The target was a nuclear transport factor 2 family protein from Betaproteobacteria.

Target sequence: MGFKRDSGSSADVSLIKALVRNQFESLTWTREKEADWDGFADTFLPGASLFPAARPVKPQTVDQFVDRMKRLRAEGKLATFEETPLGCEIRVFGNVAVAFVACEMLENGSTTTRDVSAAVLVRDHDRWCIVAQAWDSETETRKIPADLAVREAQ

Starting nanobody, numbered sequentially along the chain: QVQLVESGGGSVQAGGSLRLSCAASGQTSSIFAMGWFRQAPGKEREGVAALVVGDGDTYYADSVKGRFTVSLDNAKNTVYLQMNSLKPEDTALYYCAAALEDMYAKLLVEYYDYWGQGTQVTVSA

Computed backbone of the complex, before any changes:
């Protein structure tokens, strides 16, 4: 029988970074190839809530988000999409964590945009899951924090 | 159904200013964002500026940052484009557009559902 070591938080940070990377990579698509929608949905605990940048705030389920992205692709509004994590800040306490992650999106092969996501995560059994995620866009007057604006190697 | 009518175009010398207006009518409560686009002769239509109605966030093409300002009078359903320090390369037909749904890029032509007729801006050297 083992006991939990303090290095577990460092290992948990690495696992959460991998989860976040997998979420964003799952949202990559082309005209010919759909995103990995199941892979995207699997990063969330069932019943998770999403809070897009739009105002007034309208919470979405994961299924509502996926259906909307599928429609944007099918209508040609967002024919290609690539989402890449930049820097992140993660704090872990036992089976609870928060992540603050900057992302870069390439839209239709030509337009780059950036945002910051805030996520609440829980560890259930042997894996981390997102239970809530909110985000807002970079603008001319609201820039990505400098410490999040560069890609992290790990 | 949304209708968009632009006004305020005209001719001006380099360094001058113009203010464009775009009045929206119809089902305006469904509008998520309003955008300004332009098309110069021989070029593709390009995004200039956009404003998200719900939070007032604004987005600008690099070529106009610091010179152009988009704003909204929500009570009148009218979006404005204040264009300062105009250059000959700003010469184009300027279009107002409305988008009904949120999307990450606010300056993509594909994002916008309704379009105005356009108003001409001509900047002489």
């Amino acid at each position: 029988m083992g006991f939990k070591r303090d290095s577990g938080s460092s290992a948990d940070v690495s696992l959460i970074k991998a989860l976040v990377r997998n979420q964003f990579e799952s949202l990559t698509w082309t005209r010919e190839k759909e995103a990995d929608w199941d892979g995207f949905a699997d990063t969330f605990l069932p019943g998770a809530s999403l809070f897009p940048a739009a105002r007034p705030v309208k919470p979405q389920t994961v299924d509502q988000f996926v259906d909307r992205m599928k429609r944007l692709r099918a209508e040609g509004k967002l024919a290609t999409f690539e989402e890449t994590p930049l820097g992140c800040e993660i704090r872990v306490f036992g089976n609870v964590a928060v992540a603050f992650v900057a992302c870069e999106m390439l839209e239709n092969g030509s337009t780059t945009t950036r945002d910051v996501s805030a996520a609440v995560l829980v560890r259930d059994h042997d894996r981390w899951c997102i239970v809530a995620q909110a985000w807002d866009s970079e603008t001319e007057t609201r820039k990505i924090p400098a410490d999040l604006a560069v890609r992290e190697a790990q | 159904q949304v209708q968009l009518v632009e006004s305020g175009g005209g001719s001006v010398q380099a360094g001058g200013s113009l203010r464009l207006s775009c009045a929206a009518s119809g089902q305006t409560s469904s509008i998520f964002a309003m955008g300004w686009f332009r098309q110069a002769p021989g070029k593709e239509r390009e995004g200039v500026a956009a404003l998200v109605v719900g939070d007032g966030d604004t987005y600008y093409a690099d070529s106009v940052k610091g010179r152009f300002t988009v704003s909204l009078d929500n009570a009148k359903n009218t979006v404005y484009l204040q264009m300062n320090s105009l250059k000959p390369e700003d010469t184009a037909l300027y279009y107002c557009a409305a988008a009904l749904e949120d999307m990450y890029a606010k300056l993509l032509v594909e994002y916008y559902d309704y379009w105005g007729q356009g108003t001409q801006v001509t900047v002489s050297a």

All structures and mutational effects described here were computed, not measured by experiment.

In the first step, D102Q/Y104W/A105S likely intensified engagement with the target greatly. In CDR3, Tyr104 had rested on target Phe81 and Met105; the larger tryptophan also reached Phe65, Met69 and Leu78 and hydrogen-bonded to Asp115, suggesting a better-filled hydrophobic pocket. The binder's Gln102 added packing on target Pro52 and Arg68, while its Ser105 kept a backbone hydrogen bond to target Glu107. The contributions could not be separated, and all three mutations entered the parent sequence.

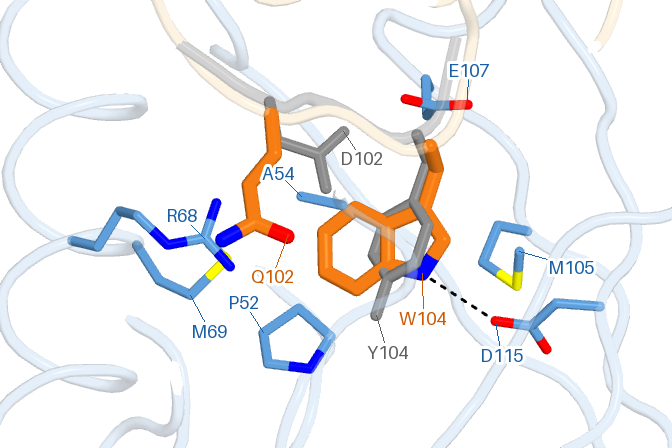
Y104W and D102Q near target Arg68, Met69 and Asp115, with old side chains in gray, new ones in orange and target residues in blue. Each close-up shows one of several predicted models, with close polar atoms joined by dashes; the discussion ignores those that don't recur across predictions.

The L108Q variant looked like a worse binder than the parent sequence in the model. The CDR3 leucine had packed against target Glu107 and Thr111, whereas glutamine hydrogen-bonded to Asn108 and Thr111. These bonds may not have repaid the lost packing on Glu107, or the binder's Trp104 losing touch with target Leu78. Leucine was retained.

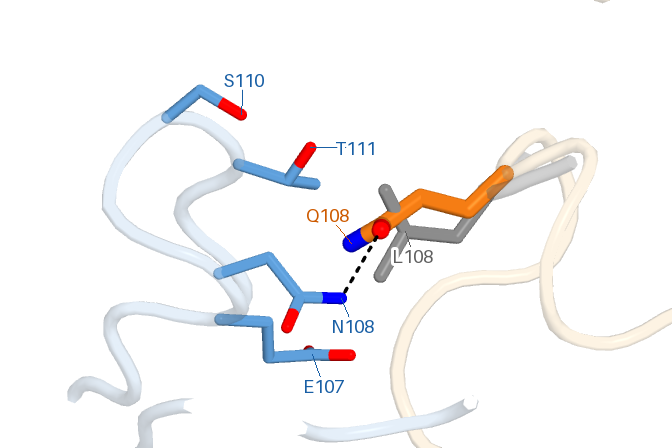
L108Q beside target Glu107, Asn108 and Thr111.

Y59D/S105Y/D113K brought a large predicted loss in affinity. No reliable pose emerged, so only the old contacts offered clues. The binder's Tyr59, in CDR2, had packed on target Ser137 and Thr139, and its Asp113, in CDR3, had formed a salt bridge with target Lys77. Lysine would turn that attraction into repulsion, although the other mutations may also have contributed.

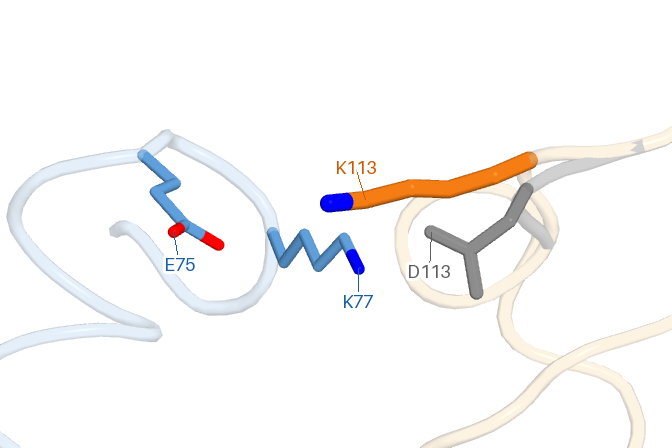
D113K, laid onto the parent's pose, near target Glu75 and Lys77.

The computed affinity of D57Y/D113R decreased sharply, and the binder could not be placed with confidence. Its Asp57, in CDR2, had paired with target Arg142 despite lying near the like-charged Asp136. The step thus removed the acidic partners of both Arg142 and Lys77, a plausible cause of the decline.

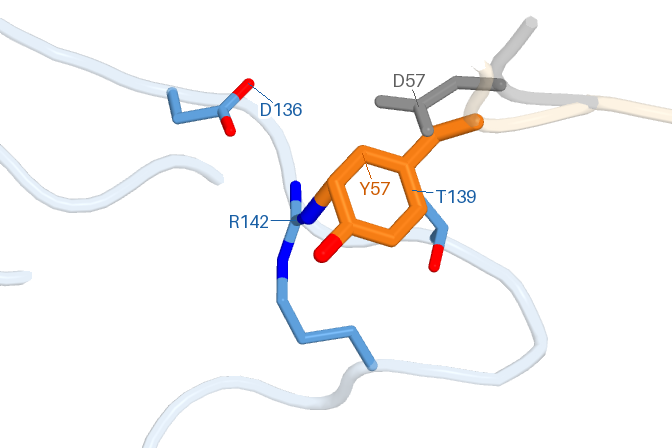
D57Y near target Asp136, Thr139 and Arg142.

Following E101P/L108F/D113E, the target was expected to be bound far worse than by the parent sequence. The binding geometry was uncertain. Proline could not reproduce the salt bridge from the binder's Glu101 to target Arg71 and may have constrained CDR3, but the bulkier phenylalanine and longer glutamate could not be excluded as causes.

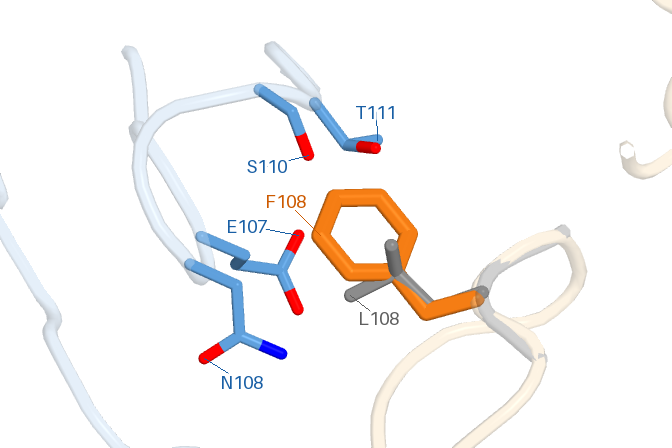
L108F, laid onto the parent's pose, beside target Glu107, Asn108 and Thr111.

For D57T/Y59F/E110D, the predicted consequence for complex formation was a large loss. The binder's Thr57 and Phe59 still touched target Thr139, and its Asp110, in CDR3, gained a hydrogen bond to target Asn108. However, the salt bridge to Arg142 and the packing on Ser137 disappeared, which may have outweighed any relief from repulsion near Asp136. The parent sequence remained that of the first step.

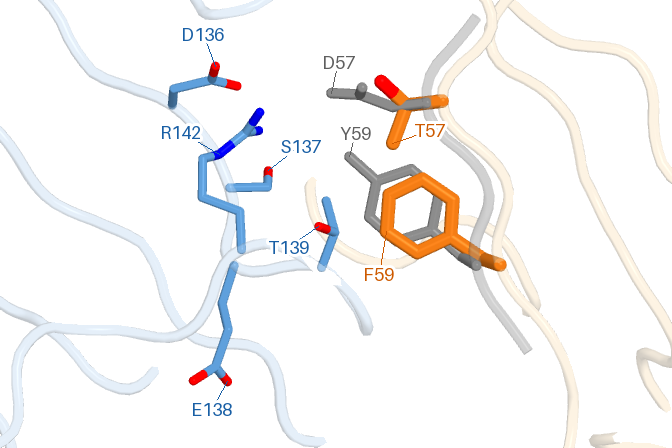
Y59F and D57T near target Asp136, Ser137, Thr139 and Arg142.

With V52A/L108Q, engagement likely intensified. The binder's Gln108 again hydrogen-bonded to target Asn108 and Thr111, and now also to the backbone of Glu107, while its Glu101 and Met103 gained packing on target Leu72. Position 52, in CDR2, made no steady target contact with either side chain. Since L108Q alone had been unfavorable, the smaller alanine presumably helped indirectly, perhaps by letting the loops settle differently. Both mutations were carried forward.

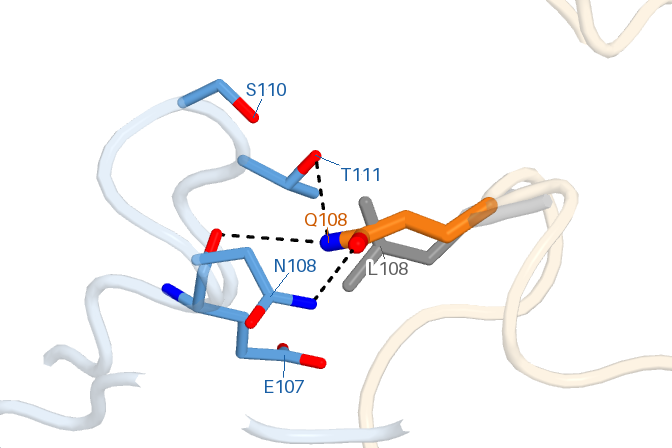
L108Q among target Glu107, Asn108, Ser110 and Thr111.

G54P/D57L/Y111N looked like a far worse binder in the model and gave no dependable pose. In the binder, Gly54 had only grazed target Arg55, Asp57 had paired with Arg142, and Tyr111 had packed on Lys77 and hydrogen-bonded to Glu107. Stiffening CDR2, removing its salt bridge or losing the aromatic ring in CDR3 could each have been responsible.

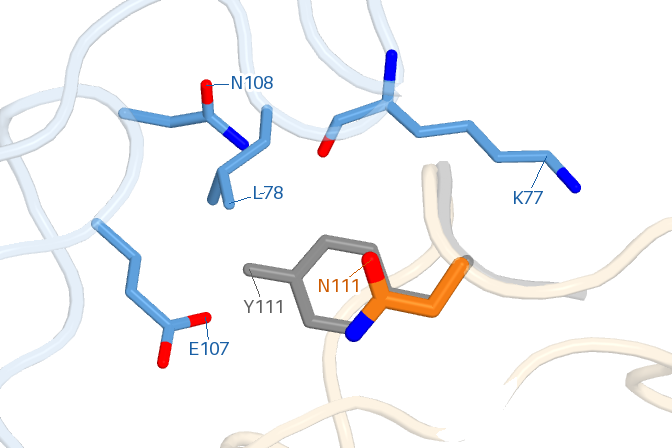
Y111N near target Lys77, Leu78 and Glu107.

A52V/W104F/Q108L gave a predicted loss in affinity. With positions 52 and 108 reverted, the binder's Gln108 hydrogen bonds were gone. Its Phe104 still packed on target Met69, Phe81 and Met105, but missed Phe65 and lacked the ring NH to bond with Asp115. This was consistent with a preference for tryptophan, though the reversions confounded the comparison.

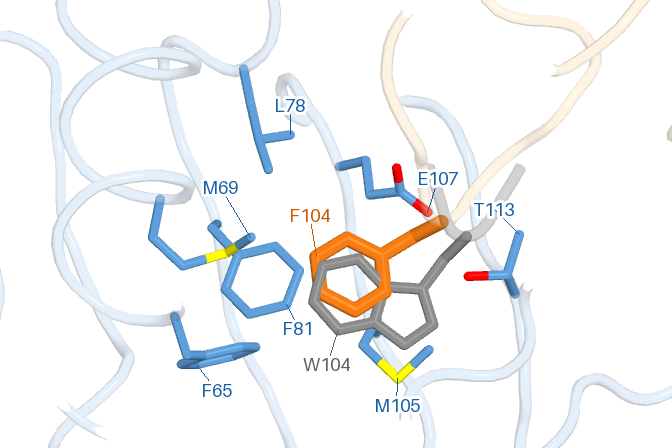
W104F among target Phe65, Met69, Phe81 and Met105.

The modelled affinity of the M103Y variant increased. In CDR3, methionine had packed on target Leu72 and Leu78; tyrosine kept Leu72 and exchanged Leu78 for Lys77, whose long aliphatic stem can support an aromatic ring. The binder's Glu110 also gained a backbone hydrogen bond to Lys77. As the only mutation in this step, Tyr103 could be credited with the gain, and it joined the parent sequence.

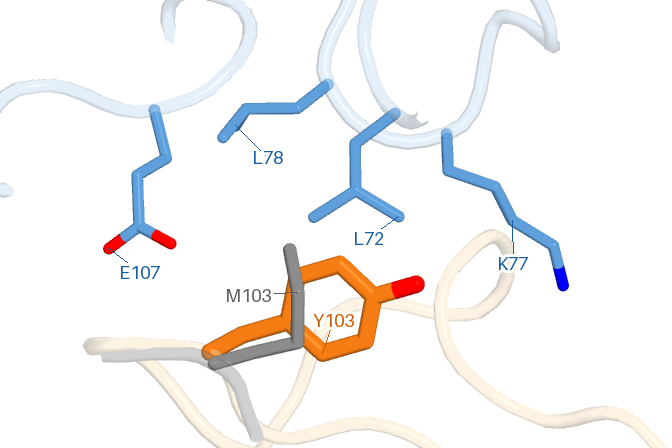
M103Y beside target Leu72, Lys77 and Leu78.

After F32I/D57E/D113T, the target was expected to be bound much more weakly. In CDR1, isoleucine lost the contact that Phe32 had made with target Ala54. The binder's Glu57 hydrogen-bonded to target Thr139 but no longer paired with Arg142, suggesting that charge alone was insufficient without the right length. Its Thr113 offered target Lys77 a hydrogen bond in place of a salt bridge.

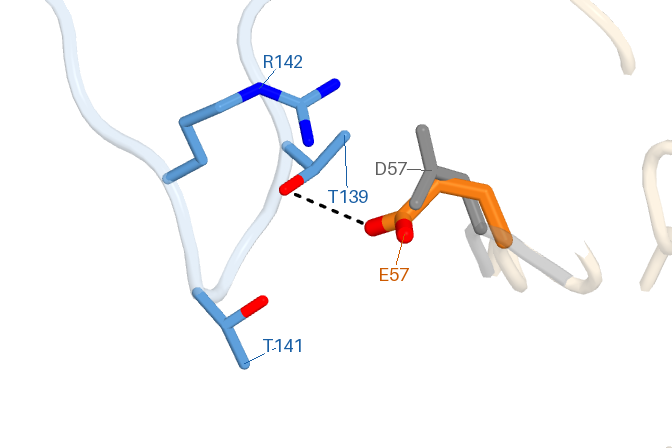
D57E near target Thr139, Thr141 and Arg142.

F32Y/Q102Y/Q108L made essentially no difference to predicted complex formation. The binder's Tyr32 preserved the contact with target Ala54, and its Tyr102 packed on Ala53 and Ala54, while its Leu108 traded hydrogen bonds for packing on target Glu107. These positions appeared tolerant, unless gains and losses cancelled, and the parent sequence was kept.

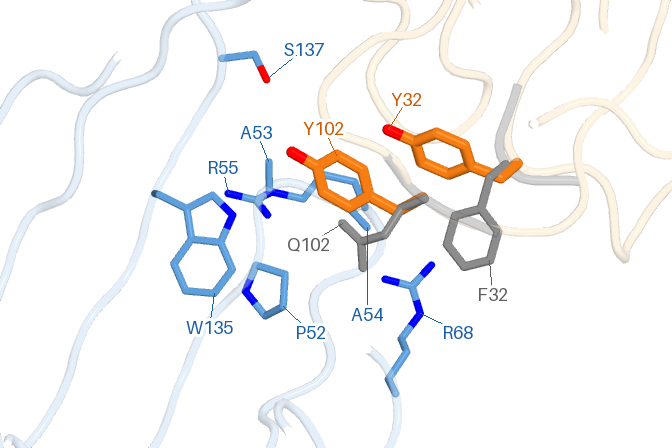
Q102Y and F32Y near target Ala53, Ala54 and Arg68.

With Y103D/S105H, engagement likely faded greatly, and no trustworthy pose was obtained. Aspartate removed the ring that had lain against target Leu72 and Lys77, while histidine added bulk where the binder's Ser105 had bonded through its backbone to target Glu107. Either could have unsettled CDR3.

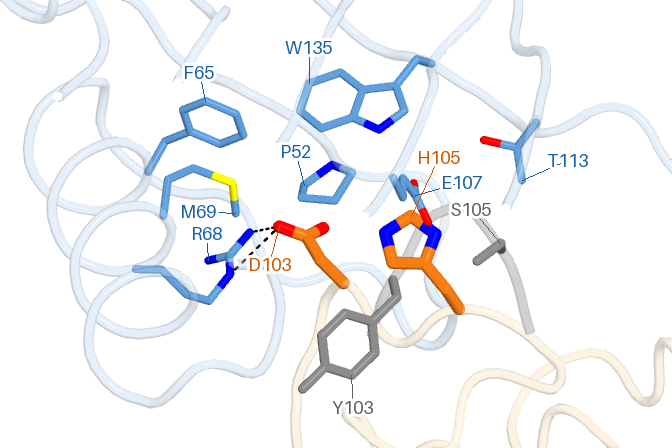
Y103D and S105H with target Arg68, Glu107 and Trp135.

Q102D/Y103K/W104T looked like a far worse binder in the model, which left its placement unresolved. Threonine was presumably too small for the target pocket lined by Phe65, Met69, Phe81 and Met105, and the binder's Lys103 would have brought positive charge toward target Lys77. No single mutation could be blamed.

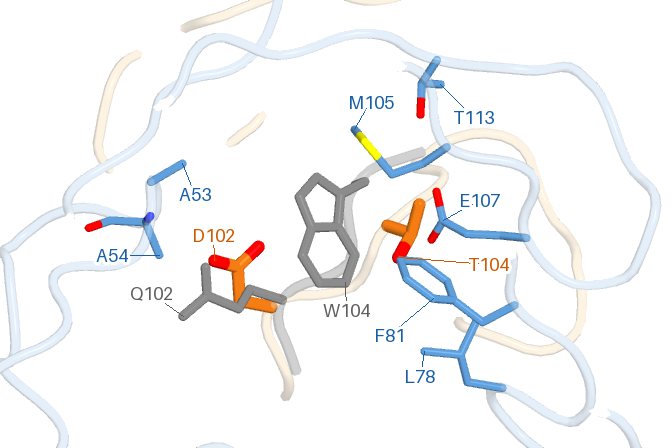
W104T and Q102D, laid onto the parent's pose, with target Ala54, Phe81 and Met105.

G54N/Y103D produced a large computed loss in affinity, despite new contacts. The binder's Asn54 hydrogen-bonded to the backbone of target Arg55, and its Asp103 left Leu72 and Lys77 to pair with Arg68 and bond to Ala53 and Trp135. Meanwhile, its Glu101 lost Arg68 and approached the like-charged target Glu75, and its Trp104 lost Phe65. The new bonds seemed to come at the cost of a better CDR3 arrangement.

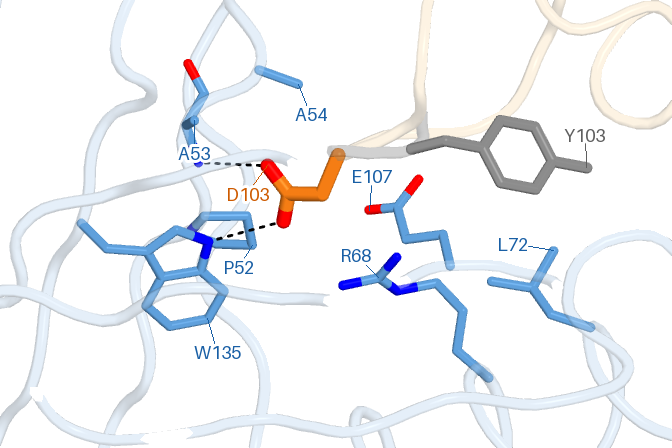
Y103D near target Ala53, Arg68, Leu72 and Trp135.

The predicted affinity of Y59Q/E110V increased. The binder's Val110 kept the backbone hydrogen bond to target Lys77 and added packing against it, which may have suited the nonpolar part of that lysine. Its Gln59 gave up the tyrosine's contact with target Thr139, so the contacts did not explain any benefit there. Both mutations entered the parent sequence.

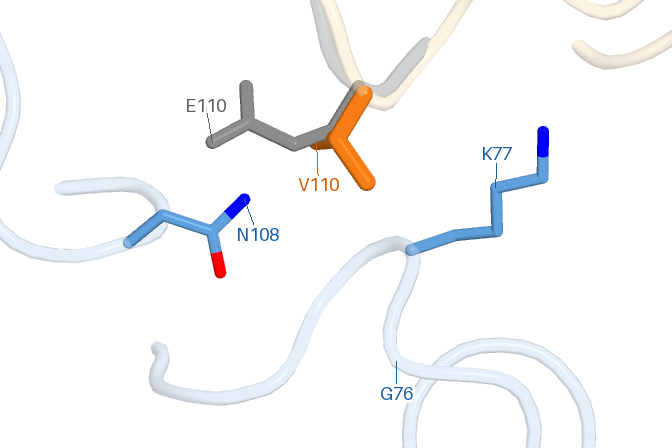
E110V beside target Gly76, Lys77 and Asn108.

Following D55P, the target was expected to be bound about as well as by the parent sequence. In CDR2, proline preserved the packing on target Arg55 and removed a negative charge near Asp136. Relieving this apparent repulsion brought no evident net benefit, and aspartate was retained.

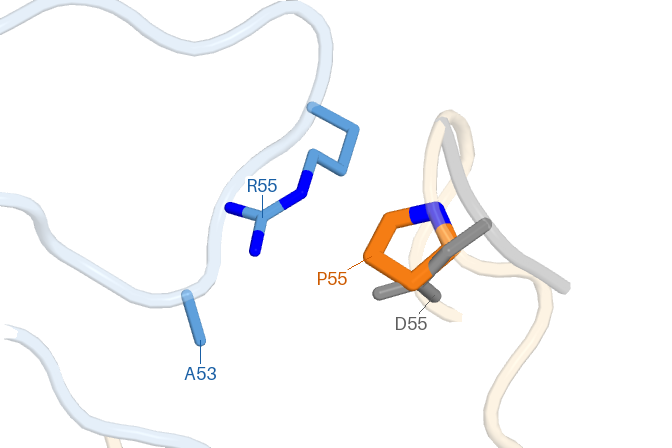
D55P near target Ala53 and Arg55.

The best design overall carried V52A/Y59Q/D102Q/M103Y/Y104W/A105S/L108Q/E110V. It had a confidently modelled interface and was predicted to bind far better than the starting nanobody.

Final sequence: QVQLVESGGGSVQAGGSLRLSCAASGQTSSIFAMGWFRQAPGKEREGVAALAVGDGDTQYADSVKGRFTVSLDNAKNTVYLQMNSLKPEDTALYYCAAALEQYWSKLQVVYYDYWGQGTQVTVSA

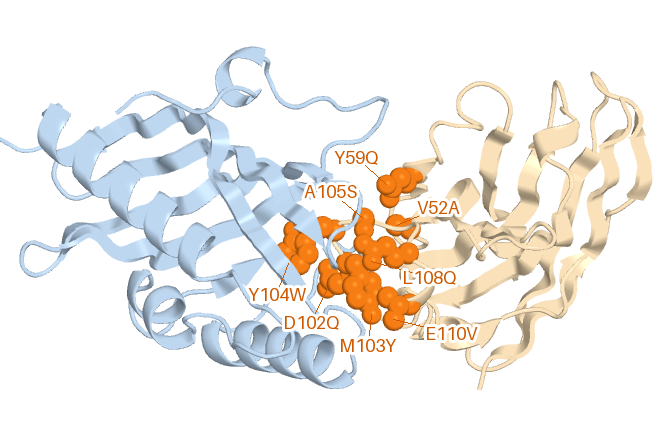
The final complex, with the target in pale blue, the binder in pale orange and side chains that differ from the start as orange spheres.

Taken together, the predictions favored an interface carried by CDR3. Its center was the binder's Trp104, large enough to span target Phe65, Met69, Phe81 and Met105 and able to hydrogen-bond to Asp115. Around it, they favored tyrosine at binder position 103 against target Leu72 and Lys77, and compact, nonpolar valine at 110 against Lys77. The binder's small Ser105, polar Gln108 and aromatic Tyr111 all hydrogen-bonded to target Glu107, although Gln108 was favorable only in the company of Ala52. Binder positions 32 and 102, both on target Ala54, appeared to accept tyrosine, and position 55 tolerated proline.

The favored designs also kept the binder's Asp57, Glu101 and Asp113 opposite target Arg142, Arg68/Arg71 and Lys77, respectively, and its framework Lys65 opposite Glu140. Every variant that replaced one of those acidic residues fared far worse, though always alongside other mutations. The predictions therefore argued against disturbing these salt bridges, shrinking position 104, charging position 103 or placing a bulky ring at 105, and against assuming that additional hydrogen bonds make a better binder.